The target is an HPt domain-containing protein from an Alphaproteobacteria bacterium.

Target sequence: MGYDVDVIDLDMLKQVQTLLKERWPELVDGYLESATTYIDNIKNGLVDGDAHVVSSNAHPLKSSSSGIGIVSVGEIAGAIEDGAKGAIENGADMSHLDDLVLLLDDAFQRAVPRLRATVGECASV

Starting nanobody, numbered sequentially along its chain: DVQLQESGGGLVQAGGSLRLSCAASGSLLSMFMVGWWRQAPGKEREFVARILGGRSTRLADSVKGRFTISIDSAENTLALQMNRLKPEDTAVYYCFARDRGKYWGQGTQVTVSS

Predicted complex (target, then binder):
């Protein structure tokens, strides 16, 4: 296994958070909702053997995760996209994607509480 | 939490058959993945067979044509039918289930003698 499931680029995450200010909670909520949908669709695509569904959902998950510093999710989603493209283009076997999808789910589950913690910080009154 | 308990292991001569069973406390059909892994002494745990979404089956190349994986939905058990067993199939066999969490059984020993 060449992927670490627990990597977040904290400097990048903080830069985006600082840029968005009061809109950061909206971005976090939107990201978590979209990523959950993409992961569910990737899982269903894999169950169905549908490489187009896998690829078309892995691509936006990669882009959105990388764009805010959720490195592990982005890298694993990229690997899943590449494997699905190989199946589409060359008839390559998708069986190795089983392991990558398990790692993806692990990485996302680890990222959720860390990302929500950046929204839930508030001072006691 | 899903609890998994394997049974059906034992000693068998080469060419023989065994049927492993895995009882689960949660619905196997609702899991993303259920399956069997095995570990021989001194080796890493290796994939044997799995079912995705209760319907998409894959077996390792080394066991294709010899092993069959299935879910008995009425008993909520995962089965591994192992035919034409070889000494190379000797291992501890583990039941595995995955949804949000990962669940492993404690394992059952299969020993194939020449």
């Amino acid at each position: 296994m060449g992927y670490d499931v627990d990597v977040i680029d904290l400097d990048m995450l903080k830069q985006v958070q600082t840029l968005l200010k009061e809109r950061w909670p909206e971005l976090v909520d939107g990201y978590l909702e979209s990523a959950t949908t993409y992961i569910d669709n990737i899982k269903n695509g894999l169950v169905d053997g549908d490489a187009h569904v896998v690829s078309s959902n892995a691509h936006p998950l990669k882009s959105s995760s990388s764009g805010i510093g959720i490195v592990s999710v982005g890298e694993i989603a990229g690997a899943i996209e590449d494997g699905a493209k190989g199946a589409i283009e060359n008839g390559a076997d998708m069986s190795h994607l089983d392991d990558l999808v398990l790692l993806l789910d692990d990485a996302f589950q680890r990222a959720v509480p860390r990302l929500r913690a950046t929204v839930g910080e508030c001072a006691s009154v | 939490d899903v609890q998994l308990q394997e049974s059906g292991g034992g000693l068998v001569q080469a060419g023989g058959s065994l049927r492993l069973s895995c009882a689960a406390s949660g619905s196997l059909l609702s899991m993303f993945m259920v399956g069997w892994w095995r570990q021989a002494p001194g080796k890493e745990r290796e994939f044997v067979a799995r079912i995705l979404g209760g319907r998409s089956t894959r077996l390792a190349d080394s066991v294709k044509g010899r092993f069959t994986i299935s879910i008995d939905s009425a008993e909520n058990t995962l089965a591994l039918q192992m035919n034409r067993l070889k000494p190379e199939d000797t291992a501890v066999y583990y039941c595995f289930a995955r949804d949000r969490g990962k669940y492993w059984g404690q394992g059952t020993q299969v020993t194939v003698s020449s």

Every structure and binding outcome we discuss is computed rather than measured.

## Step 1: R98H

We begin in the binder's CDR3 with R98H, and predicted binding is reduced. The arginine rests against target L102 and forms salt bridges with target D105 and D106. Histidine is shorter and mostly uncharged, so it probably cannot do the same, but the variant has no reliable pose to check. The starting design remains our template, the best design so far.

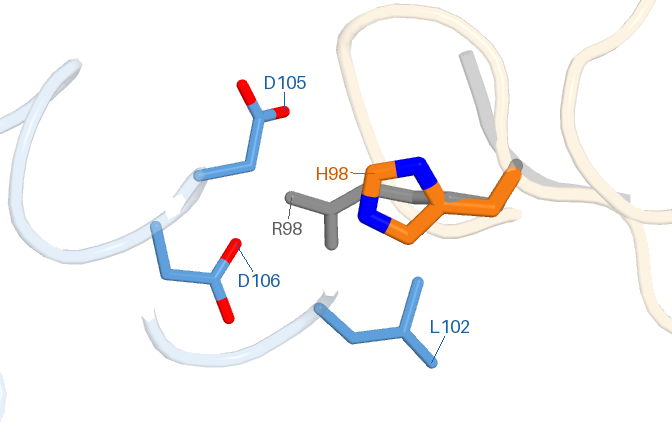
R98H, overlaid on the earlier pose, with the old side chain gray, the new one orange, and target L102, D105 and D106 blue. The close-ups each come from a single predicted structure, whose polar contacts are dashed; some don't hold up in repeat predictions, and the text doesn't count them.

## Step 2: R50G+L52N

In CDR2, R50G+L52N leaves predicted binding about unchanged. Glycine gives up the salt bridge to target D98. Where leucine lay against target L46, asparagine meets target K43 and hydrogen bonds to N44 and the backbone of D40. The nanobody sits differently, so new polar contacts may offset the lost ones. We keep the template.

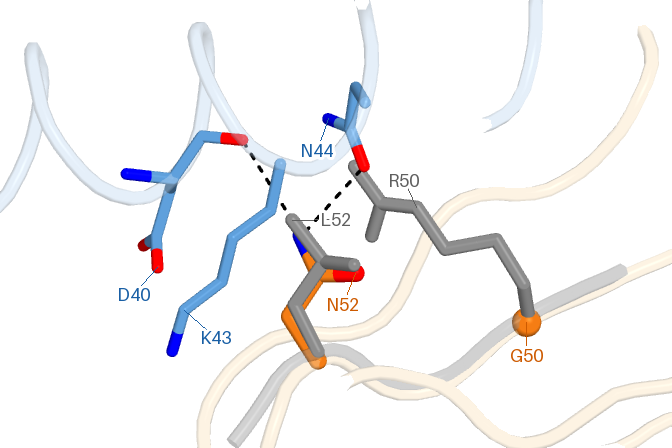
R50G+L52N near target D40, K43 and N44, with the old binder overlaid on the new pose.

## Step 3: F32W+R98P

Now take F32W+R98P, in CDR1 and CDR3. The result is a large predicted gain. Phenylalanine touched target K43, V47 and V101. The larger tryptophan spans target K43, D98, V101 and L102, and hydrogen bonds to the K43 backbone, something a phenylalanine ring cannot do. Proline stays against target L102 but surrenders the arginine's salt bridges.

Elsewhere, binder R50 settles against target D98 and pairs with target D99, while binder S56 bonds to the backbone of target V47. This step alone cannot divide the credit. Both changes enter the template.

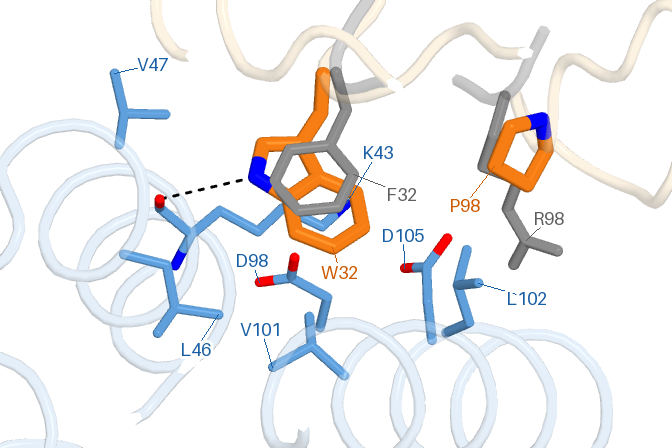
F32W+R98P among target K43, L46, V47, D98, V101, L102 and D105.

## Step 4: G101T

With G101T in CDR3, the design is about as likely to bind, by the model. Neither residue has a lasting contact with the target, which may be why it matters so little. Binder W32 picks up target L46, and binder F96 lets go of target L102. The template stays as it is.

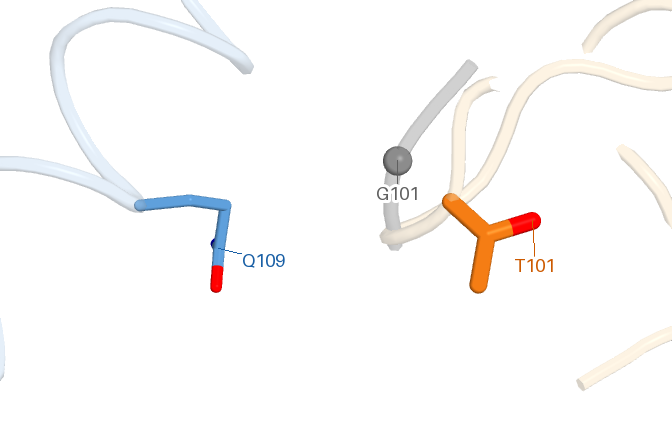
G101T, shown with target Q109.

## Step 5: W32F

What if we reverse just the CDR1 change, with W32F? Predicted binding is greatly reduced. Phenylalanine still reaches target K43, L46, V47, V101 and L102, but the bond to the K43 backbone and the contact with target D98 disappear. Binder R58 also loses its bond to the target L46 backbone. This isolates the value of tryptophan, probably both its broad ring and its NH donor. W32 stays.

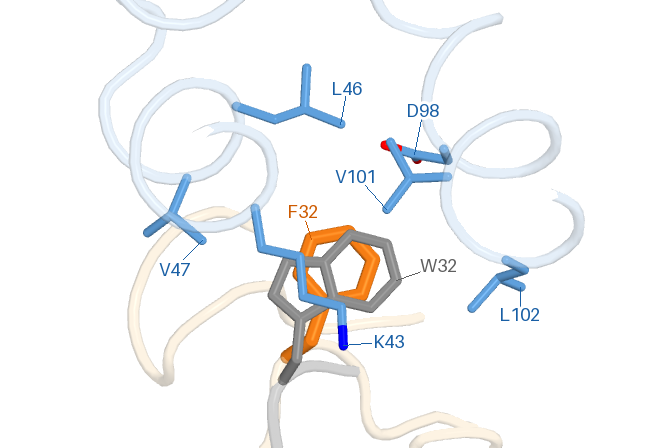
W32F among target K43, L46, V47, D98, V101 and L102.

## Step 6: M33I+R58K

Next comes M33I+R58K, in CDR1 and CDR2, which is expected to be a weaker binder. Isoleucine keeps methionine's contact with target L102 but misses target D98. Arginine bonded to the target L46 backbone and paired with target D98, whereas lysine turns to target S95. Binder R50 and S56 lose contacts too. A looser hold around target D98 is a plausible cause, though either change could be responsible. We keep neither.

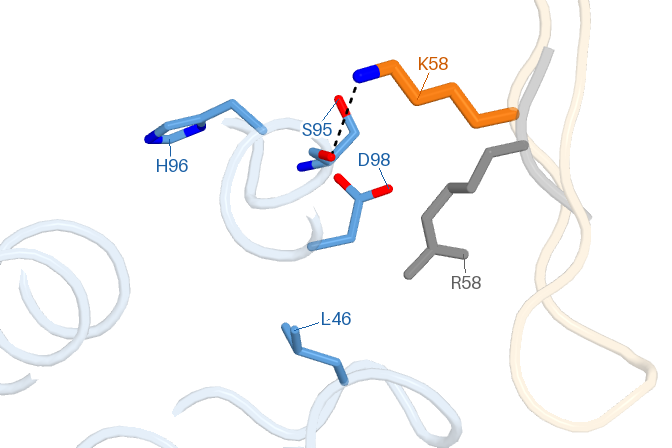
R58K beside target L46, S95, H96 and D98.

## Step 7: R100T+G101M

Back in CDR3, R100T+G101M gives a predicted loss. The arginine only grazes target Q109, and the glycine and both replacements make no consistent contact, so local contacts explain little. The effect may be indirect: binder R50 loses its packing against target D98 and its salt bridge to target D99, and binder R55 comes off target V47. The template stands.

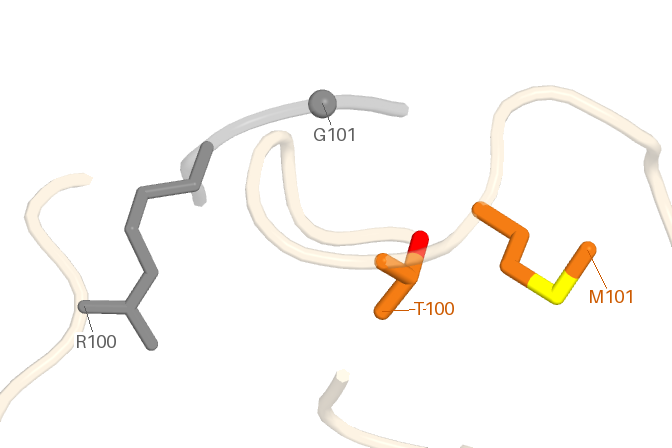
R100T+G101M, with the old binder overlaid on the new pose and no target residue near enough to draw.

## Step 8: F96H

F96H, also in CDR3, makes the design more likely to bind, by the model. Phenylalanine lay against target L102, while histidine has no persistent target contact, so the position's own contacts do not explain this. Elsewhere, binder W32 adds target L46, and binder R50 exchanges its salt bridge to target D99 for a bond to the target S95 backbone. Perhaps the smaller ring lets the interface settle differently. H96 joins the template.

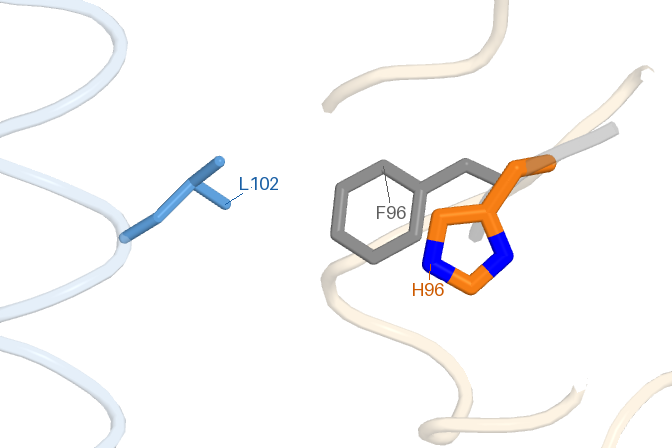
F96H beside target L102.

## Step 9: G53P+S56N

For G53P+S56N in CDR2, we see a large predicted loss. Glycine only brushes target V47, while serine sits against it and bonds to its backbone. The variant cannot be placed with confidence. Proline may forbid a loop shape that glycine allows, or asparagine may fit poorly in the serine's place. Neither is carried forward.

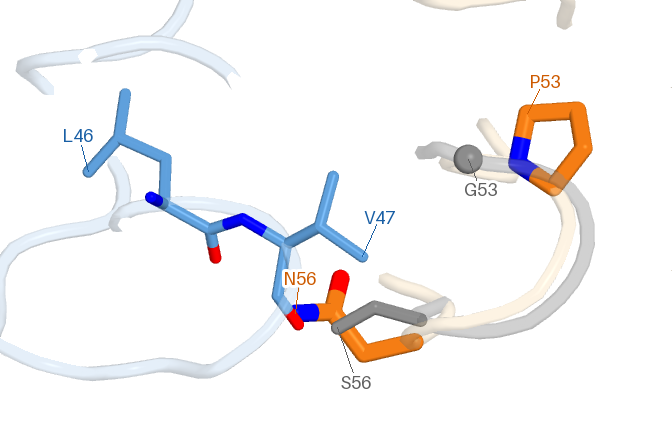
G53P+S56N, overlaid on the earlier pose beside target L46 and V47.

## Step 10: W32Y+L52V

W32Y+L52V, across CDR1 and CDR2, is expected to be a much weaker binder. Tyrosine retains only target K43 and V101, without tryptophan's backbone hydrogen bond. Leucine covered target L46, V47 and D98, and the shorter valine scarcely reaches the latter two. Both changes look conservative, yet both thin the packing, which probably accounts for the result. We stay with the template.

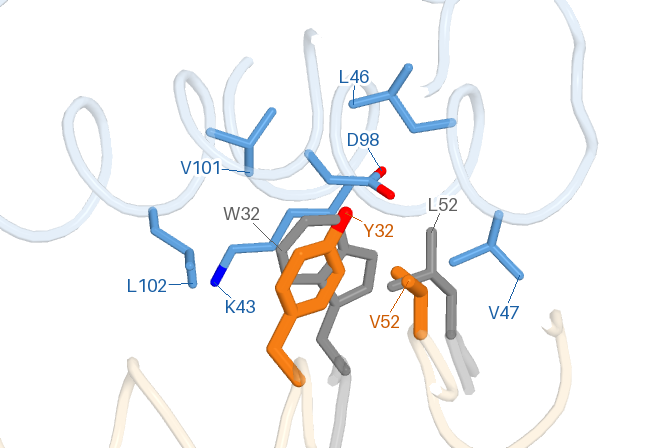
W32Y+L52V among target K43, L46, V47, D98, V101 and L102.

## Step 11: L52E+S56D

With L52E+S56D in CDR2, predicted binding is sharply reduced. The original residues lie against target L46, V47 and D98, with serine bonded to the V47 backbone. No trustworthy pose emerges for the variant. A reasonable inference is that carboxylates are unwelcome on a hydrophobic patch flanked by the target's acidic D48 and D98. We discard both changes.

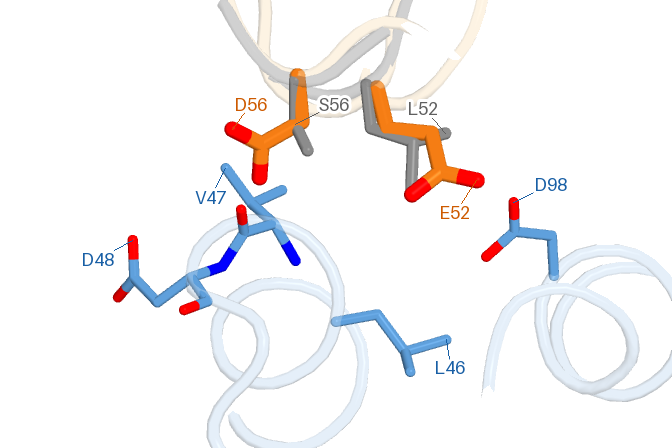
L52E+S56D, overlaid on the earlier pose near target L46, V47, D48 and D98.

## Step 12: D99L+G101T

We return to CDR3 for D99L+G101T, and predicted binding is improved. The binder's aspartate hardly reached target L102, but leucine rests on both L102 and D105. Position 101 still has no stable contact. Since G101T alone made little difference on an earlier template, leucine is the likelier cause: it adds hydrophobic surface and removes a negative charge near an acidic helix. Both changes go into the template.

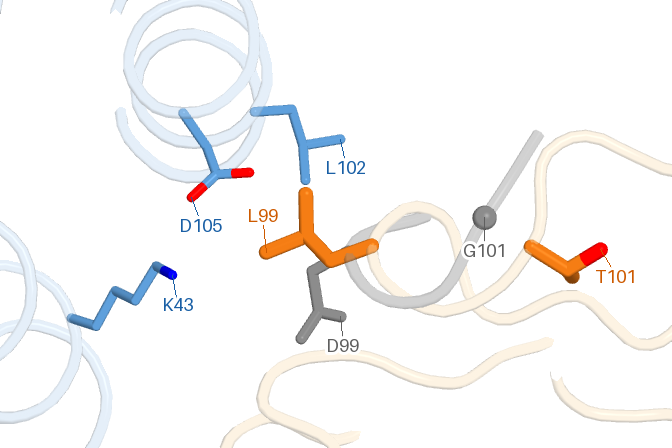
D99L+G101T near target K43, L102 and D105.

## Step 13: W32F+P98R

W32F+P98R restores two starting residues, in CDR1 and CDR3, and the design is less likely to bind, by the model. The pose shifts. Phenylalanine lacks tryptophan's contacts with target K43 and L102. Where proline touched target L102, arginine now pairs with target D98 and bonds to the L46 backbone. Those new interactions apparently fail to repay what is lost, and the template keeps W32 and P98.

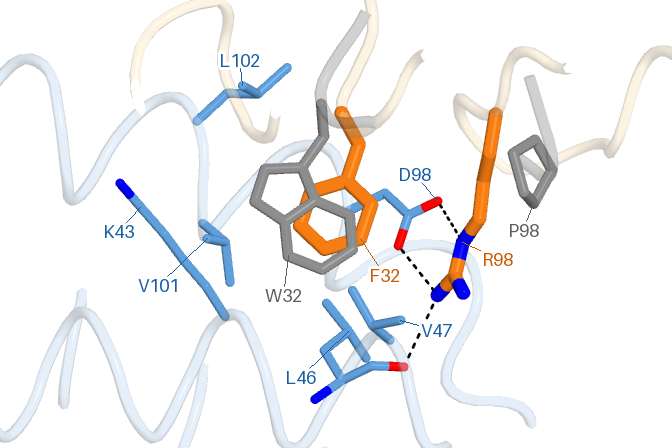
W32F+P98R near target K43, L46, V47, D98, V101 and L102, with the old binder overlaid on the new pose.

## Step 14: S56V

After S56V in CDR2, predicted binding is essentially unchanged. Valine still leans on target V47, though without serine's bond to its backbone. Binder R50 loses its bond to target S95, and binder L52 leaves target L46. Hydrophobic contact between the valines may compensate. We retain serine, but its hydrogen bond looks dispensable.

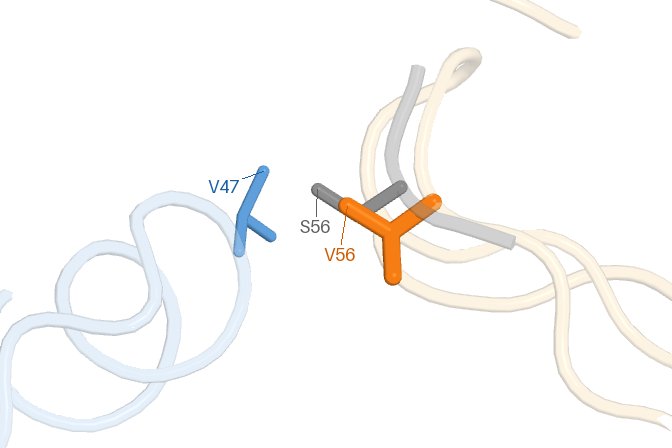
S56V beside target V47.

## Step 15: L99V

L99V shortens a CDR3 side chain by one carbon, and brings a large predicted loss. Leucine reached target L102 and D105, and valine holds neither. Binder R50 also loses its bond to target S95, and binder L52 its contact with target L46. Being hydrophobic seems insufficient here without the length to reach the helix. L99 remains.

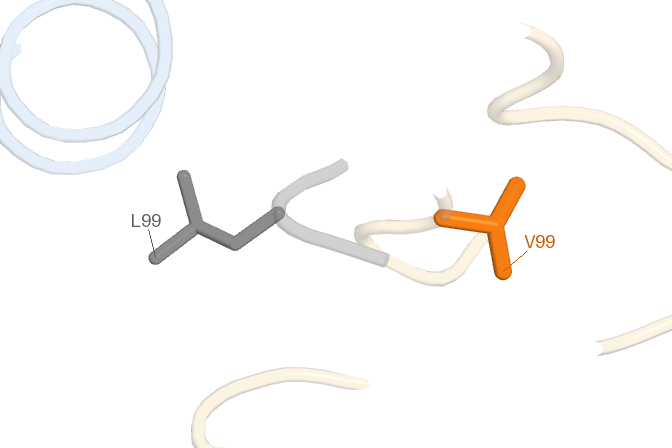
L99V, with the old binder overlaid on the new pose and no target residue near enough to draw.

## Step 16: R50I+R55I

Consider R50I+R55I in CDR2. By the model, this design is far less likely to bind. R50 formed a salt bridge with target D98 and bonded to the S95 backbone, while R55 lay along target V47 and paired with D48. Isoleucine side chains offer neither charge nor hydrogen bonds, a likely explanation, although the variant's pose is too uncertain to inspect. Both arginines stay.

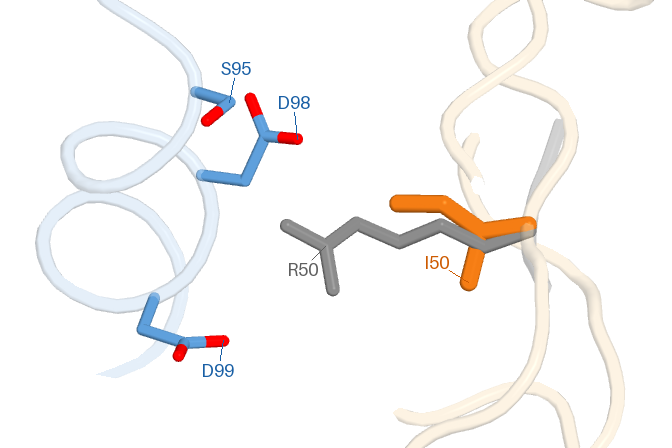
R50I, overlaid on the earlier pose near target S95, D98 and D99.

## Step 17: R58K+L99I

R58K+L99I, in CDR2 and CDR3, greatly reduces predicted binding. Isoleucine preserves leucine's contacts with target L102 and D105. Lysine, however, only skims target S95 and D98, losing arginine's salt bridge and its bond to the target L46 backbone. Binder R50 and S56 lose their backbone bonds as well. The contacts point toward R58K, without ruling out a cost from isoleucine. Neither enters the template.

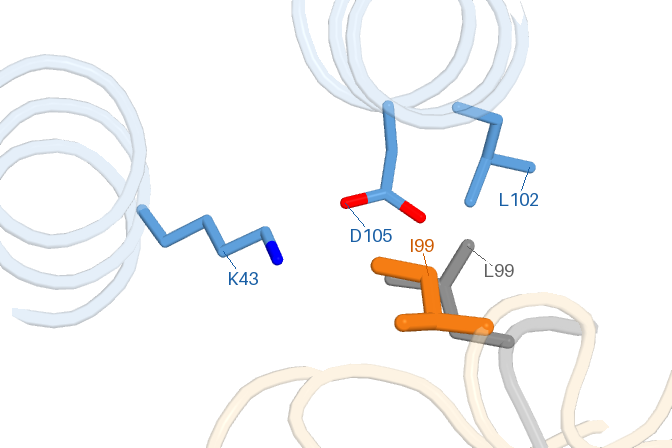
L99I beside target K43, L102 and D105.

## Step 18: R58I

On its own, R58I in CDR2 is a predicted loss. Isoleucine still touches target S95, but cannot pair with target D98 or bond to the L46 backbone, and binder S56 loses its bond to target V47. Taken with the lysine variants, this suggests that the site favors arginine's broad guanidinium group, which can engage two target helices at once. We keep R58.

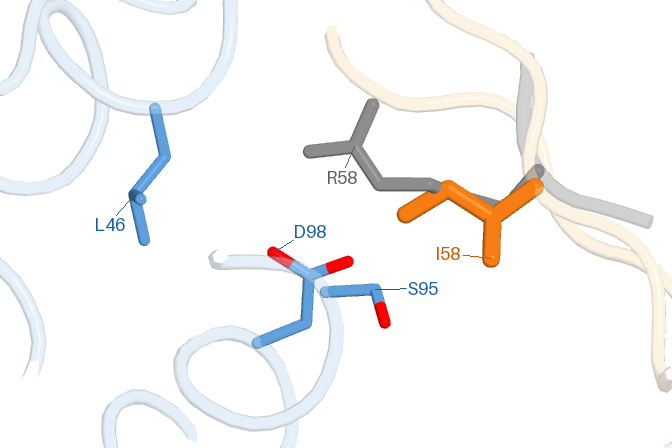
R58I beside target L46, S95 and D98.

## Step 19: L52V+G53D

With L52V+G53D in CDR2, we get a design expected to be a far weaker binder. Valine keeps target D98 but misses L46, and aspartate presses on target V47, which glycine only grazed. Binder W32 moves its backbone bond from target K43 to D98, binder S56 loses its bond to target V47, and binder L99 leaves target D105. Shorter reach and a charge against a hydrophobic residue may both contribute. The template is unchanged.

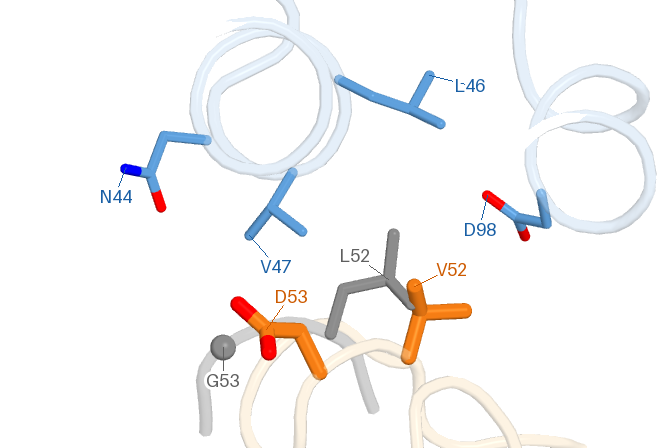
L52V+G53D near target N44, L46, V47 and D98.

## What this target wants from a binder

The best design overall carries F32W+F96H+R98P+D99L+G101T. It shows a large predicted gain over the start, with a confidently modelled interface.

Final sequence: DVQLQESGGGLVQAGGSLRLSCAASGSLLSMWMVGWWRQAPGKEREFVARILGGRSTRLADSVKGRFTISIDSAENTLALQMNRLKPEDTAVYYCHAPLRTKYWGQGTQVTVSS

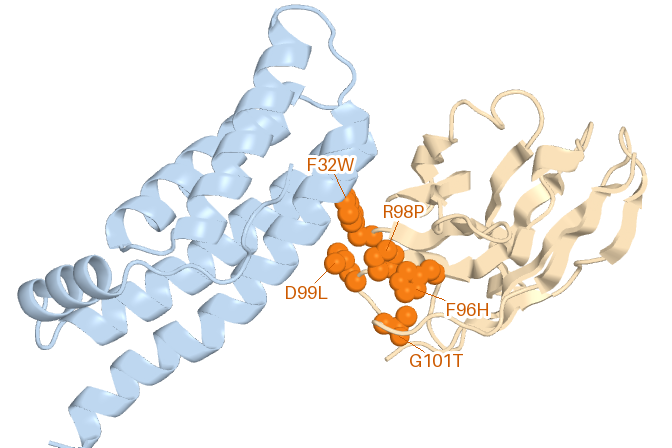
The final complex, with the target pale blue, the binder pale orange, and side chains that differ from the start as orange spheres.

The target offers a helical surface where hydrophobic L46, V47, V101 and L102 sit among acidic D48, D98 and D105. The predictions favor tryptophan at binder position 32, spanning that surface and bonding to the target K43 backbone. Around target L102, they favor the nonpolar set of binder M33, P98 and L99, with the clearest evidence for leucine's reach at 99. Binder L52 supplies packing against target L46 and D98.

For the acidic residues, the predictions favor arginines: binder R50 and R58 toward target D98, and binder R55 toward target D48. Only R58 is tested alone, and R50 and L52 can be replaced together when the pose changes. Binder position 56 accepts serine or valine, position 101 accepts glycine or threonine, and position 96 favors histidine over phenylalanine, apparently indirectly.

The predictions argue against smaller aromatic rings at binder position 32, valine at 99, and replacing R58. On the evidence of paired changes, they also disfavor valine at 52, proline at 53, and acidic side chains in this stretch of CDR2.